Scientist: This site includes a lysine at the position where its protein family usually carries biotin. The target is the biotin carboxyl carrier protein of acetyl-CoA carboxylase from Prauserella, possibly just one domain, and the binder is a nanobody.

Target sequence: MATIKATMPGVFYRCPSPGAEPYVAEGSDVSEGQTIALIEVMKTFNEVKAEVSGTVTKFLIADGDEVSMGQDIMEVDGA

Starting nanobody: QVQLQESGGGLVQPGGSLRLSCAASGFTASDYAMGWFRQAPGKEREFVAASIANYGKTNYADSVKGRFTISTDNAKNTVYLQMNSLNSGDTAVYYCAAAKNLAGRWDDPESYDYWGQGTQVTVSS

Computed backbone of the complex, before any changes:
């Protein structure tokens, strides 16, 4: 089991926009390099990329919550 | 078929006010990043204001902060730009823009996928 970590501090979002489906869902597969979330810093929404491949087991952060650099945001199994 | 149609431009005296409208069709405006940009003759398109209505987020260029207000009427699927205390530096064609995917900078025209045709605002000196 591995975790994906925030690459910067900011406000966390799982979706590319408010009305869209999340980039990835719990129980689905994720590939290294795949966009999984956005972190908003100032005027910029930054893509967060998966650093490992596997199955998403759990999101650790809710949409709209703040994250710190290096904070765990997602659990991935089978990596 | 995403479409944006601006209206409400015109000639206004310095110190006056105008309200621009951007009627959106083919998508729900409150789900997108909606931006206003402007372009004066011989200048590059410049950021004015942007919002993501469903996240309650707004941002303004420093030159308009405190004078302009962006808002969204969900029932009419329309984005507004209320412009107060206008001066000659505000003379430009104003464009409405929309971004489906939020990734990128709000103040960068390259982040926006859809554009209206523009509405002229002229502030008489």
């Amino acid at each position: 089991m591995a975790t994906i970590k925030a690459t910067m501090p900011g406000v966390f979002y799982r979706c590319p926009s408010p009305g869209a489906e999340p980039y990835v869902a719990e129980g689905s597969d994720v590939s290294e390099g795949q966009t999984i979330a956005l972190i908003e810093v100032m005027k910029t929404f930054n893509e967060v990329k998966a650093e490992v491949s596997g199955t998403v087991t759990k999101f650790l952060i809710a949409d709209g919550d703040e994250v710190s650099m290096g904070q765990d945001i997602m659990e991935v199994d089978g990596a | 078929q995403v479409q944006l149609q601006e209206s409400g431009g015109g000639l206004v005296q310095p110190g006056g006010s105008l309200r621009l409208s951007c009627a959106a069709s083919g998508f729900t405006a409150s789900d997108y990043a909606m931006g206003w940009f402007r372009q004066a003759p011989g200048k590059e398109r410049e950021f004015v204001a942007a919002s993501i209505a469903n996240y309650g987020k707004t941002n303004y260029a420093d030159s308009v902060k405190g004078r302009f207000t962006i808002s969204t009427d969900n029932a009419k699927n329309t984005v507004y730009l209320q412009m107060n205390s206008l001066n000659s530096g505000d003379t430009a064609v104003y464009y409405c823009a929309a971004a489906k995917n939020l990734a990128g900078r709000w103040d960068d025209p390259e982040s926006y996928d859809y554009w209206g045709q523009g509405t002229q605002v002229t502030v008489s000196s």

How do they meet, numbering each chain sequentially rather than by an antibody scheme?

Colleague: That lysine is the target's Lys43, in a loop leading into a strand bearing Thr44, Phe45 and Glu47. The nanobody's CDR3 runs along this stretch and reaches another target loop, Pro16 to Pro18. CDR2 meets the target's Tyr13, Pro18 and Glu40. All structures and outcomes here are model predictions, untested by experiment. Each round is compared with the reference, the best design so far.

Scientist: Does Tyr55→Phe in CDR2 disrupt association with the target?

Colleague: Yes, predicted association is disrupted. Both rings lie against the target's Tyr13 and Pro18, so the contacts don't explain the loss. The missing hydroxyl may suit a partly exposed position.

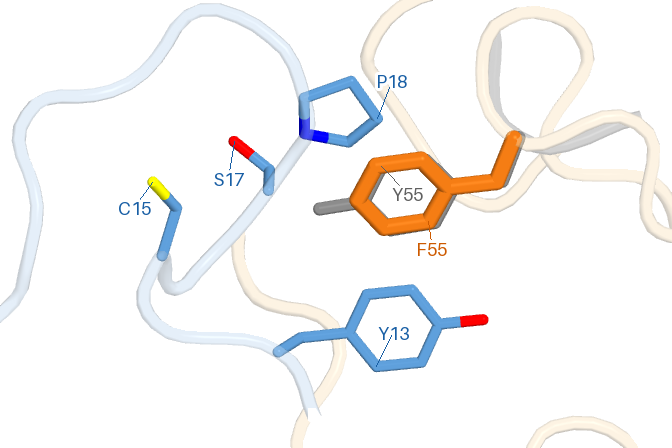
Tyr55→Phe beside target Tyr13, Cys15, Ser17 and Pro18, with the old side chain gray, the new one orange and target residues blue. In every panel, a dashed line is a polar contact in that particular model; the text counts only contacts that most of the models share.

Scientist: Summarise the binding consequence of Lys100→Gln in CDR3.

Colleague: Essentially unaltered binding is predicted. Lysine only grazes the target's Pro16 and Ser17. Glutamine's backbone hydrogen-bonds to Ser17, but with no clear benefit, so the reference stays.

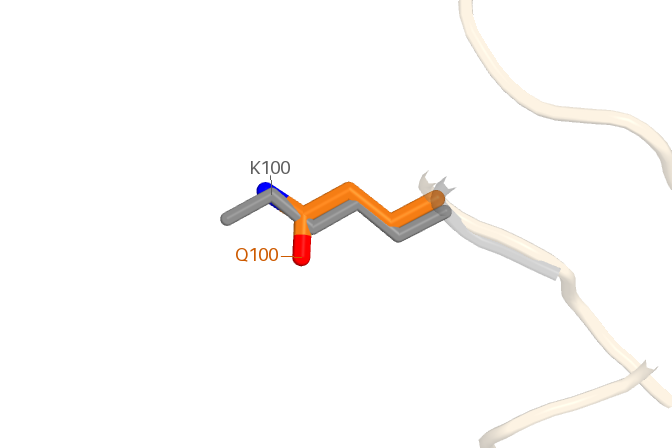
Lys100→Gln, with no target residue near enough to be drawn.

Scientist: True or false: Asn54→Ile in CDR2 would boost affinity.

Colleague: False; predicted affinity goes down sharply. Asparagine rests on the target's Pro18, whereas the isoleucine variant cannot be placed reliably on the target. A bulky, wholly nonpolar side chain may fit this spot poorly.

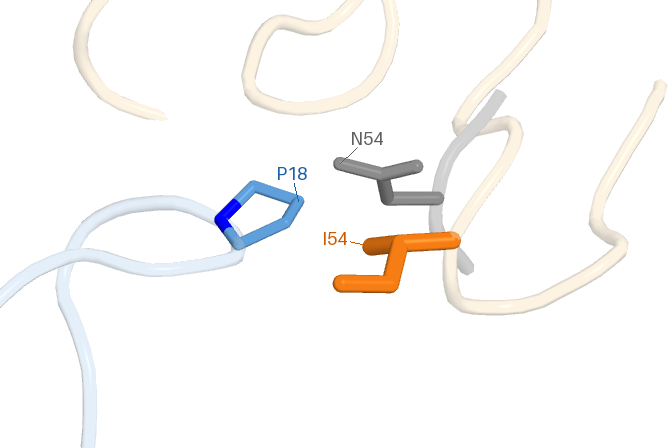
Asn54→Ile beside target Pro18.

Scientist: Does Asn54→Thr/Ser111→Asn cost us anything in binding?

Colleague: No, it gains predicted binding and becomes the reference. Thr54 keeps the contact with the target's Pro18, while position 111 in CDR3 has no lasting target contact either way. Threonine branches like isoleucine but is smaller and polar, which may suit the site, though neither substitution can be credited alone.

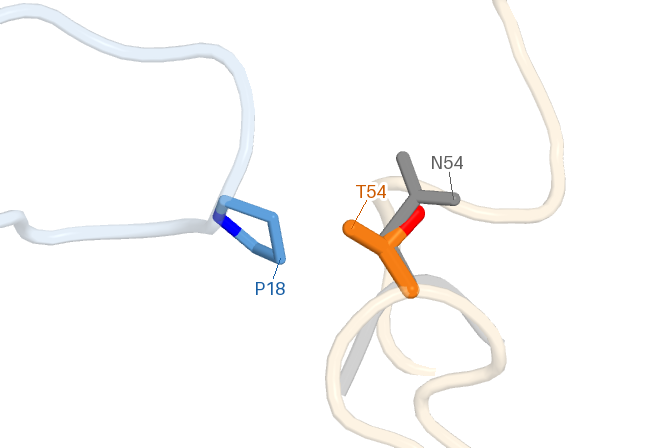
Asn54→Thr beside target Pro18.

Scientist: Does Ala33→Leu/Thr54→Asn disrupt association?

Colleague: Yes, association is disrupted in the model. Position 33 in CDR1 makes no consistent target contact as either residue, and Asn54 still meets the target's Pro18. Elsewhere, the binder's Asp107 stops resting on target Lys43. This is compatible with threonine being preferred at 54, but the larger leucine could equally be unsettling the loops.

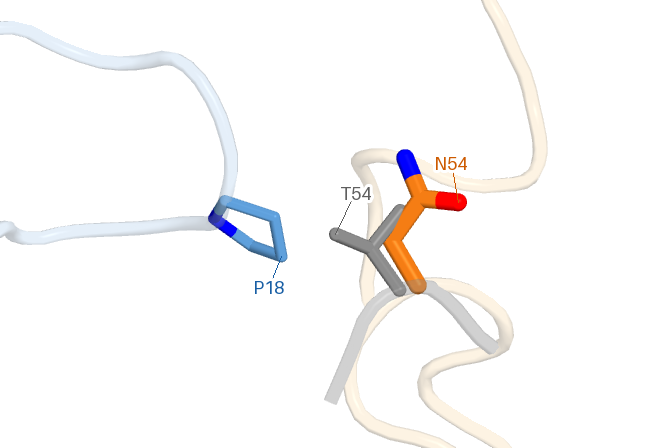
Thr54→Asn beside target Pro18.

Scientist: What is the binding consequence of Trp106→Leu in CDR3?

Colleague: Enhanced binding is predicted, and this becomes the reference. Tryptophan lies against the target's Lys43 and Phe45. Leucine keeps the Phe45 contact and the backbone-to-backbone hydrogen bond with Lys43, but gives up the packing on that lysine and a further hydrogen bond to its backbone. Perhaps a smaller hydrophobic side chain settles more easily beside the phenyl ring.

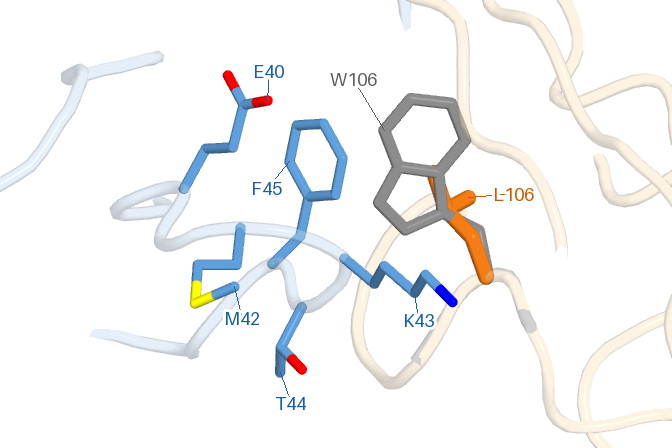
Trp106→Leu among target Glu40, Met42, Lys43, Thr44 and Phe45.

Scientist: True or false: Tyr55→Trp would raise affinity.

Colleague: False; computed affinity goes down. Tryptophan retains the target's Tyr13 and Pro18 and adds Ser17 and Phe45, while the binder's Leu106 now touches target Lys43. A wider footprint need not be a better fit, and the larger ring may crowd this corner.

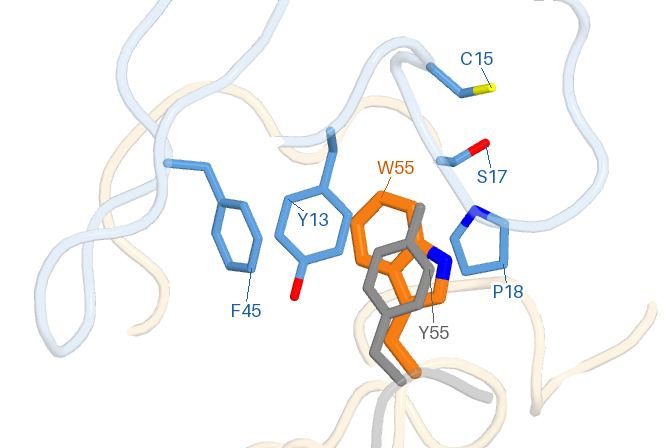
Tyr55→Trp among target Tyr13, Ser17, Pro18 and Phe45.

Scientist: Does Leu102→Ala in CDR3 cost us anything?

Colleague: Yes, a great deal of predicted binding is lost. Leucine hydrogen-bonds backbone to backbone with the target's Pro16 and nestles against Pro16, Ser17 and Phe45, bridging loop and strand. With alanine, no dependable binding arrangement emerges. A methyl group is probably too short to fill that space.

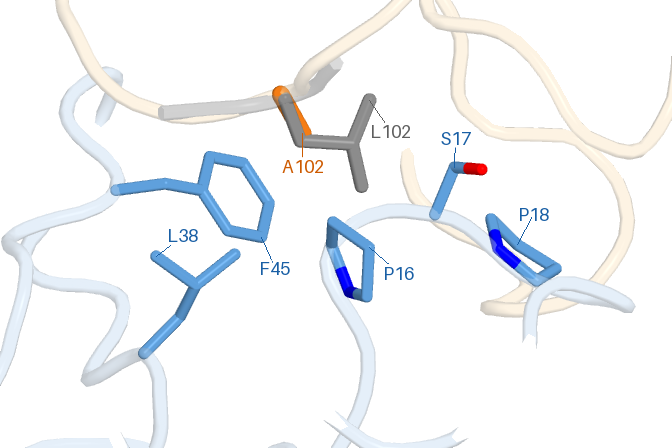
Leu102→Ala among target Pro16, Ser17, Pro18, Leu38 and Phe45.

Scientist: Does Leu102→Phe/Asp107→Ser, both in CDR3, disrupt association?

Colleague: Yes, predicted association is severely disrupted. The reference has Leu102 between the target's proline loop and Phe45, and Asp107 against target Lys43, but the variant's position is uncertain. A rigid ring may not fit, or removing a negative charge near the lysine may hurt. The paired result cannot separate these.

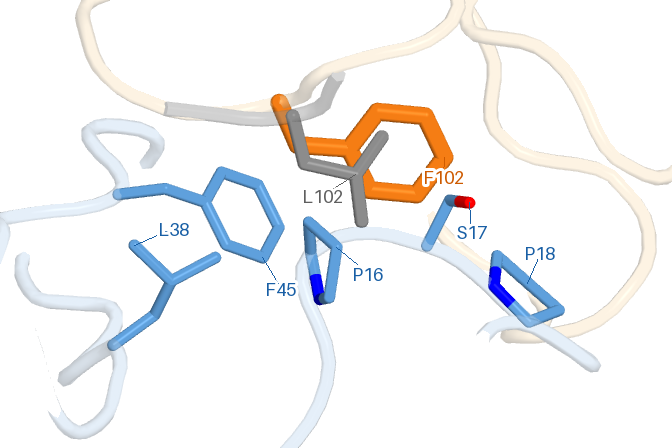
Leu102→Phe among target Pro16, Ser17, Pro18, Leu38 and Phe45.

Scientist: Summarise what Asn101→Trp in CDR3 does to binding.

Colleague: It enhances predicted binding, giving a new reference. Asparagine merely brushes the target's Pro16 and Tyr23, whereas tryptophan lies against Pro16 and Ser17. Aromatic faces pair well with proline rings, which plausibly helps. The binder's Leu102 also gains target Pro18, and its Leu106 and framework Phe47 both reach target Lys43.

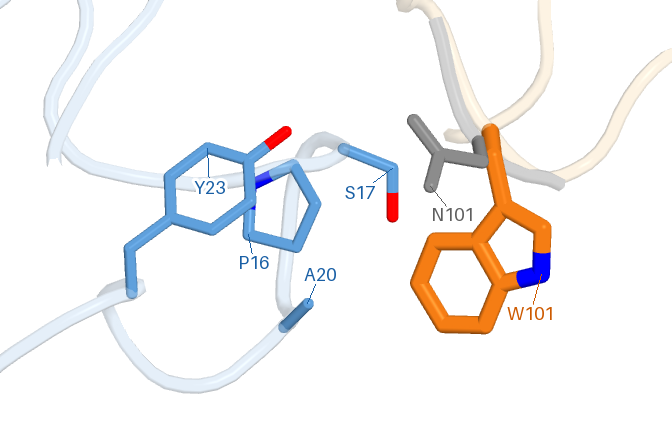
Asn101→Trp near target Pro16, Ser17, Ala20 and Tyr23.

Scientist: True or false: Leu102→Val would boost affinity.

Colleague: False; predicted affinity falls steeply. Valine keeps the backbone hydrogen bond to the target's Pro16 and still touches Ser17 and Phe45, but loses Pro18. The binder's Ala103 leaves target Glu47, while its Tyr55 picks up Phe45. Together with the alanine result, this suggests that leucine's reach matters as well as its hydrophobicity.

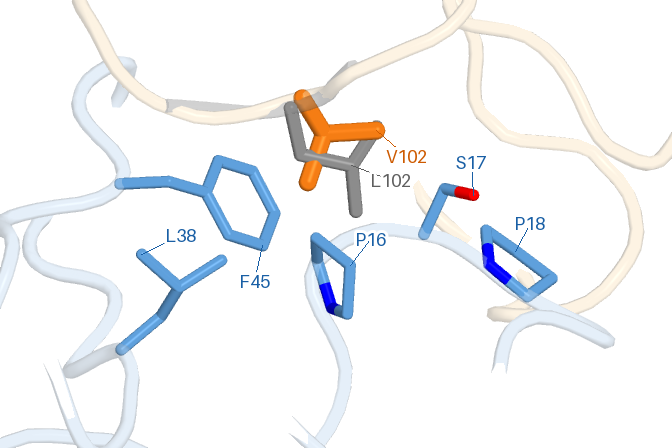
Leu102→Val among target Pro16, Ser17, Pro18, Leu38 and Phe45.

Scientist: Does Leu106→Trp cost us anything on this reference?

Colleague: Yes, binding is lost in the prediction. Tryptophan keeps the backbone hydrogen bond and packing with the target's Lys43, but misses Phe45, and the binder's Phe47 loses touch with Lys43. Leucine is thus favored in both backgrounds, possibly because it takes up less room.

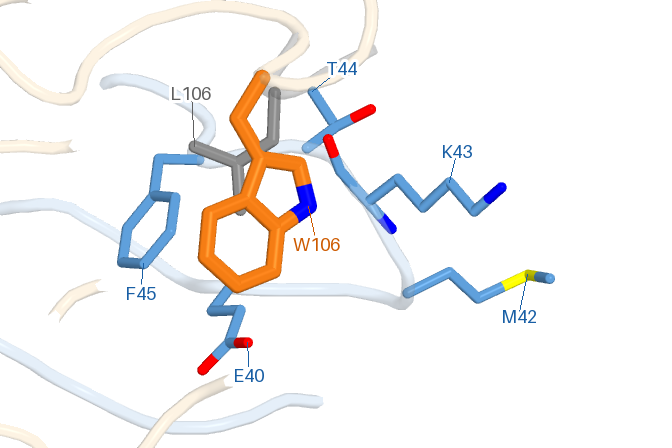
Leu106→Trp among target Glu40, Met42, Lys43, Thr44 and Phe45.

Scientist: Does Asp31→Thr/Leu102→Ala disrupt association?

Colleague: Yes, modelled association is badly disrupted. In the reference, CDR1's Asp31 touches the target's Pro18, and Leu102 spans Ser17, Pro18 and Phe45. The variant has no trustworthy placement. Alanine at 102 has the same effect alone in an earlier background, so it is the likely cause, leaving threonine's effect unknown.

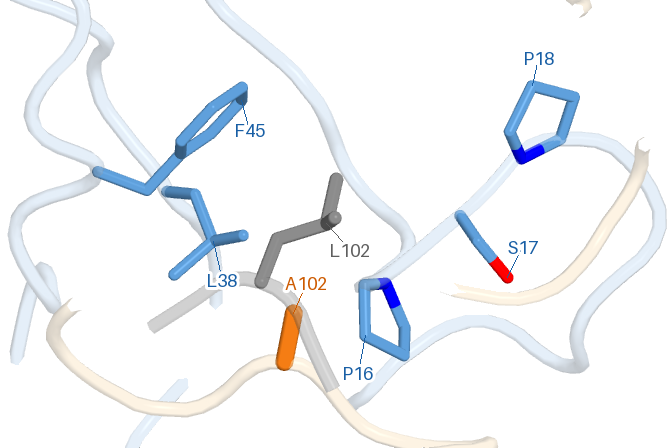
Leu102→Ala among target Pro16, Ser17, Pro18, Leu38 and Phe45.

Scientist: What is the binding consequence of Gly104→Asn in CDR3?

Colleague: Greatly reduced binding is predicted. Both residues hydrogen-bond backbone to backbone with the target's Phe45, so the contacts offer no explanation. Glycine may allow a close approach or a backbone shape that a side chain makes costly.

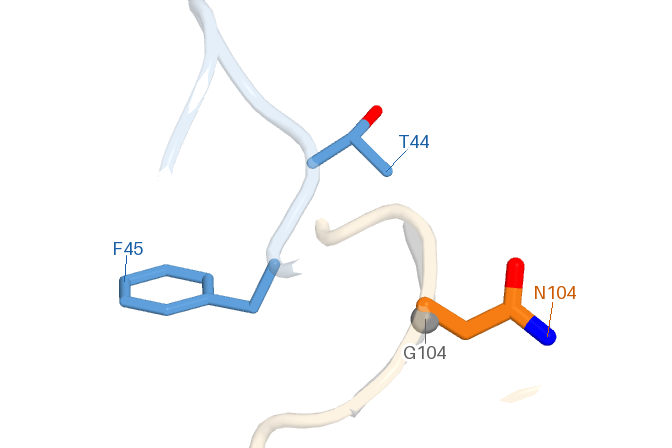
Gly104→Asn beside target Thr44 and Phe45.

Scientist: True or false: Tyr55→Phe would boost affinity on the present reference.

Colleague: False; expected affinity goes down, this time by a large margin. The ring still meets the target's Tyr13 and Pro18, although the binder's Asp31 loses Pro18. Both backgrounds favor having the hydroxyl, but no hydrogen bond to the target accounts for it.

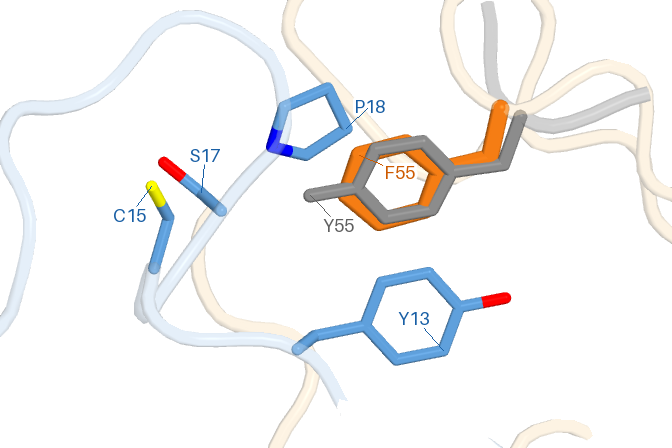
Tyr55→Phe beside target Tyr13, Cys15, Ser17 and Pro18.

Scientist: And does Tyr55→Trp cost us anything here?

Colleague: Yes, predicted binding is lost. Tryptophan again adds the target's Ser17 and Phe45 to Tyr13 and Pro18, but the binder's Trp101 loses Ser17 and its Leu102 loses Pro18. The larger ring seems to compete with CDR3 for the same surface.

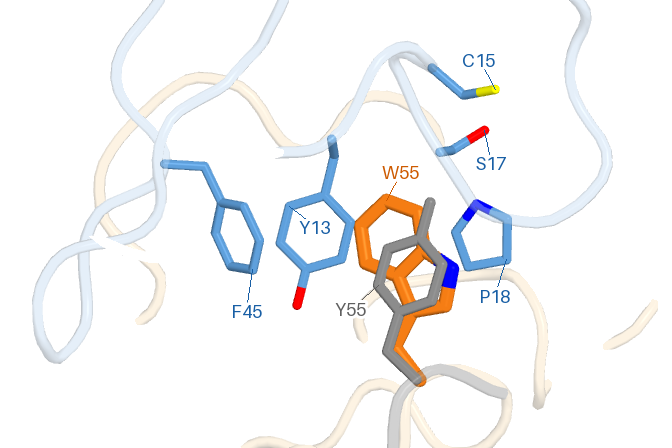
Tyr55→Trp among target Tyr13, Ser17, Pro18 and Phe45.

Scientist: Does Asp31→Asn disrupt association?

Colleague: No, predicted association is essentially unaffected, and the reference stays. Either residue touches the target's Pro18, though the binder's Trp101 loses target Ser17 in the variant. The negative charge appears dispensable, which is reasonable beside an uncharged proline.

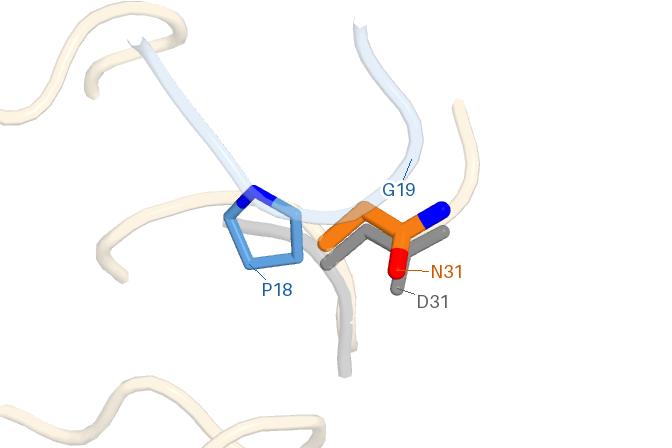
Asp31→Asn beside target Pro18 and Gly19.

Scientist: Summarise the binding consequence of Arg105→Trp in CDR3.

Colleague: Reduced binding is predicted. Arginine rests on the target's Thr44. Tryptophan touches Lys43 as well, and the backbone of the binder's Gly104 gains a hydrogen bond to Thr44. These additions don't explain the decline, but a flexible, charged side chain may suit this polar patch better than a large ring.

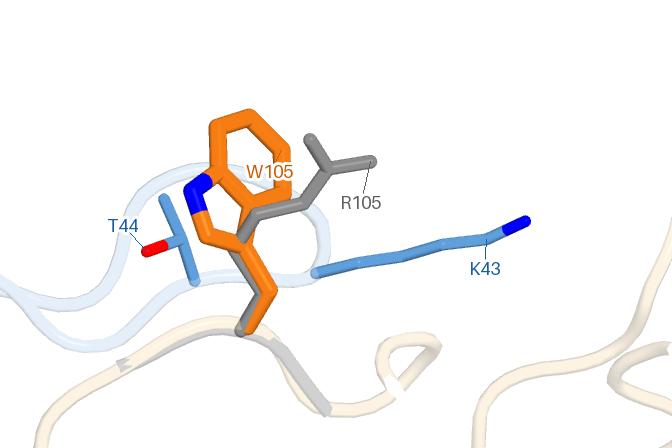
Arg105→Trp beside target Lys43 and Thr44.

Scientist: Which design comes out best overall?

Colleague: The one carrying Asn54→Thr/Asn101→Trp/Trp106→Leu/Ser111→Asn. It is predicted to bind far better than the start, and its interface is modelled with confidence.

Final nanobody: QVQLQESGGGLVQPGGSLRLSCAASGFTASDYAMGWFRQAPGKEREFVAASIATYGKTNYADSVKGRFTISTDNAKNTVYLQMNSLNSGDTAVYYCAAAKWLAGRLDDPENYDYWGQGTQVTVSS

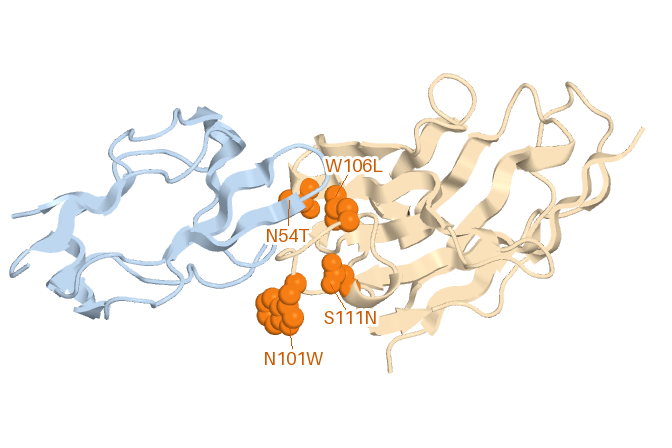
The whole final complex, with the target pale blue, the binder pale orange and side chains that differ from the start as orange spheres.

Scientist: So what does this target want from a binder?

Colleague: The predictions favor a CDR3 whose backbone hydrogen-bonds to the target's Pro16, Phe45 and Lys43, from binder positions 102, 104 and 106 respectively. They favor leucine at 102 to bridge the proline loop and Phe45, glycine at 104, and leucine at 106 against Phe45 and Lys43. Tryptophan at 101 covers the target's Pro16 and Ser17, and arginine is preferred to tryptophan at 105.

In CDR2, they favor tyrosine at 55 against the target's Tyr13 and Pro18, and probably a small polar residue at 54, though threonine is never assessed alone. The binder's Ile52 sits on target Pro18 and Phe45, and its Lys57 forms a salt bridge with target Glu40, but neither is varied. Binder positions 31 and 100 tolerate the amides tried.

The predictions argue against shortening Leu102, asparagine at 104, isoleucine at 54, removing Tyr55's hydroxyl, and tryptophan at 55, 105 or 106. Added bulk is favored at 101, where the original residue hardly reaches the target, and disfavored at those three positions, which already make contact.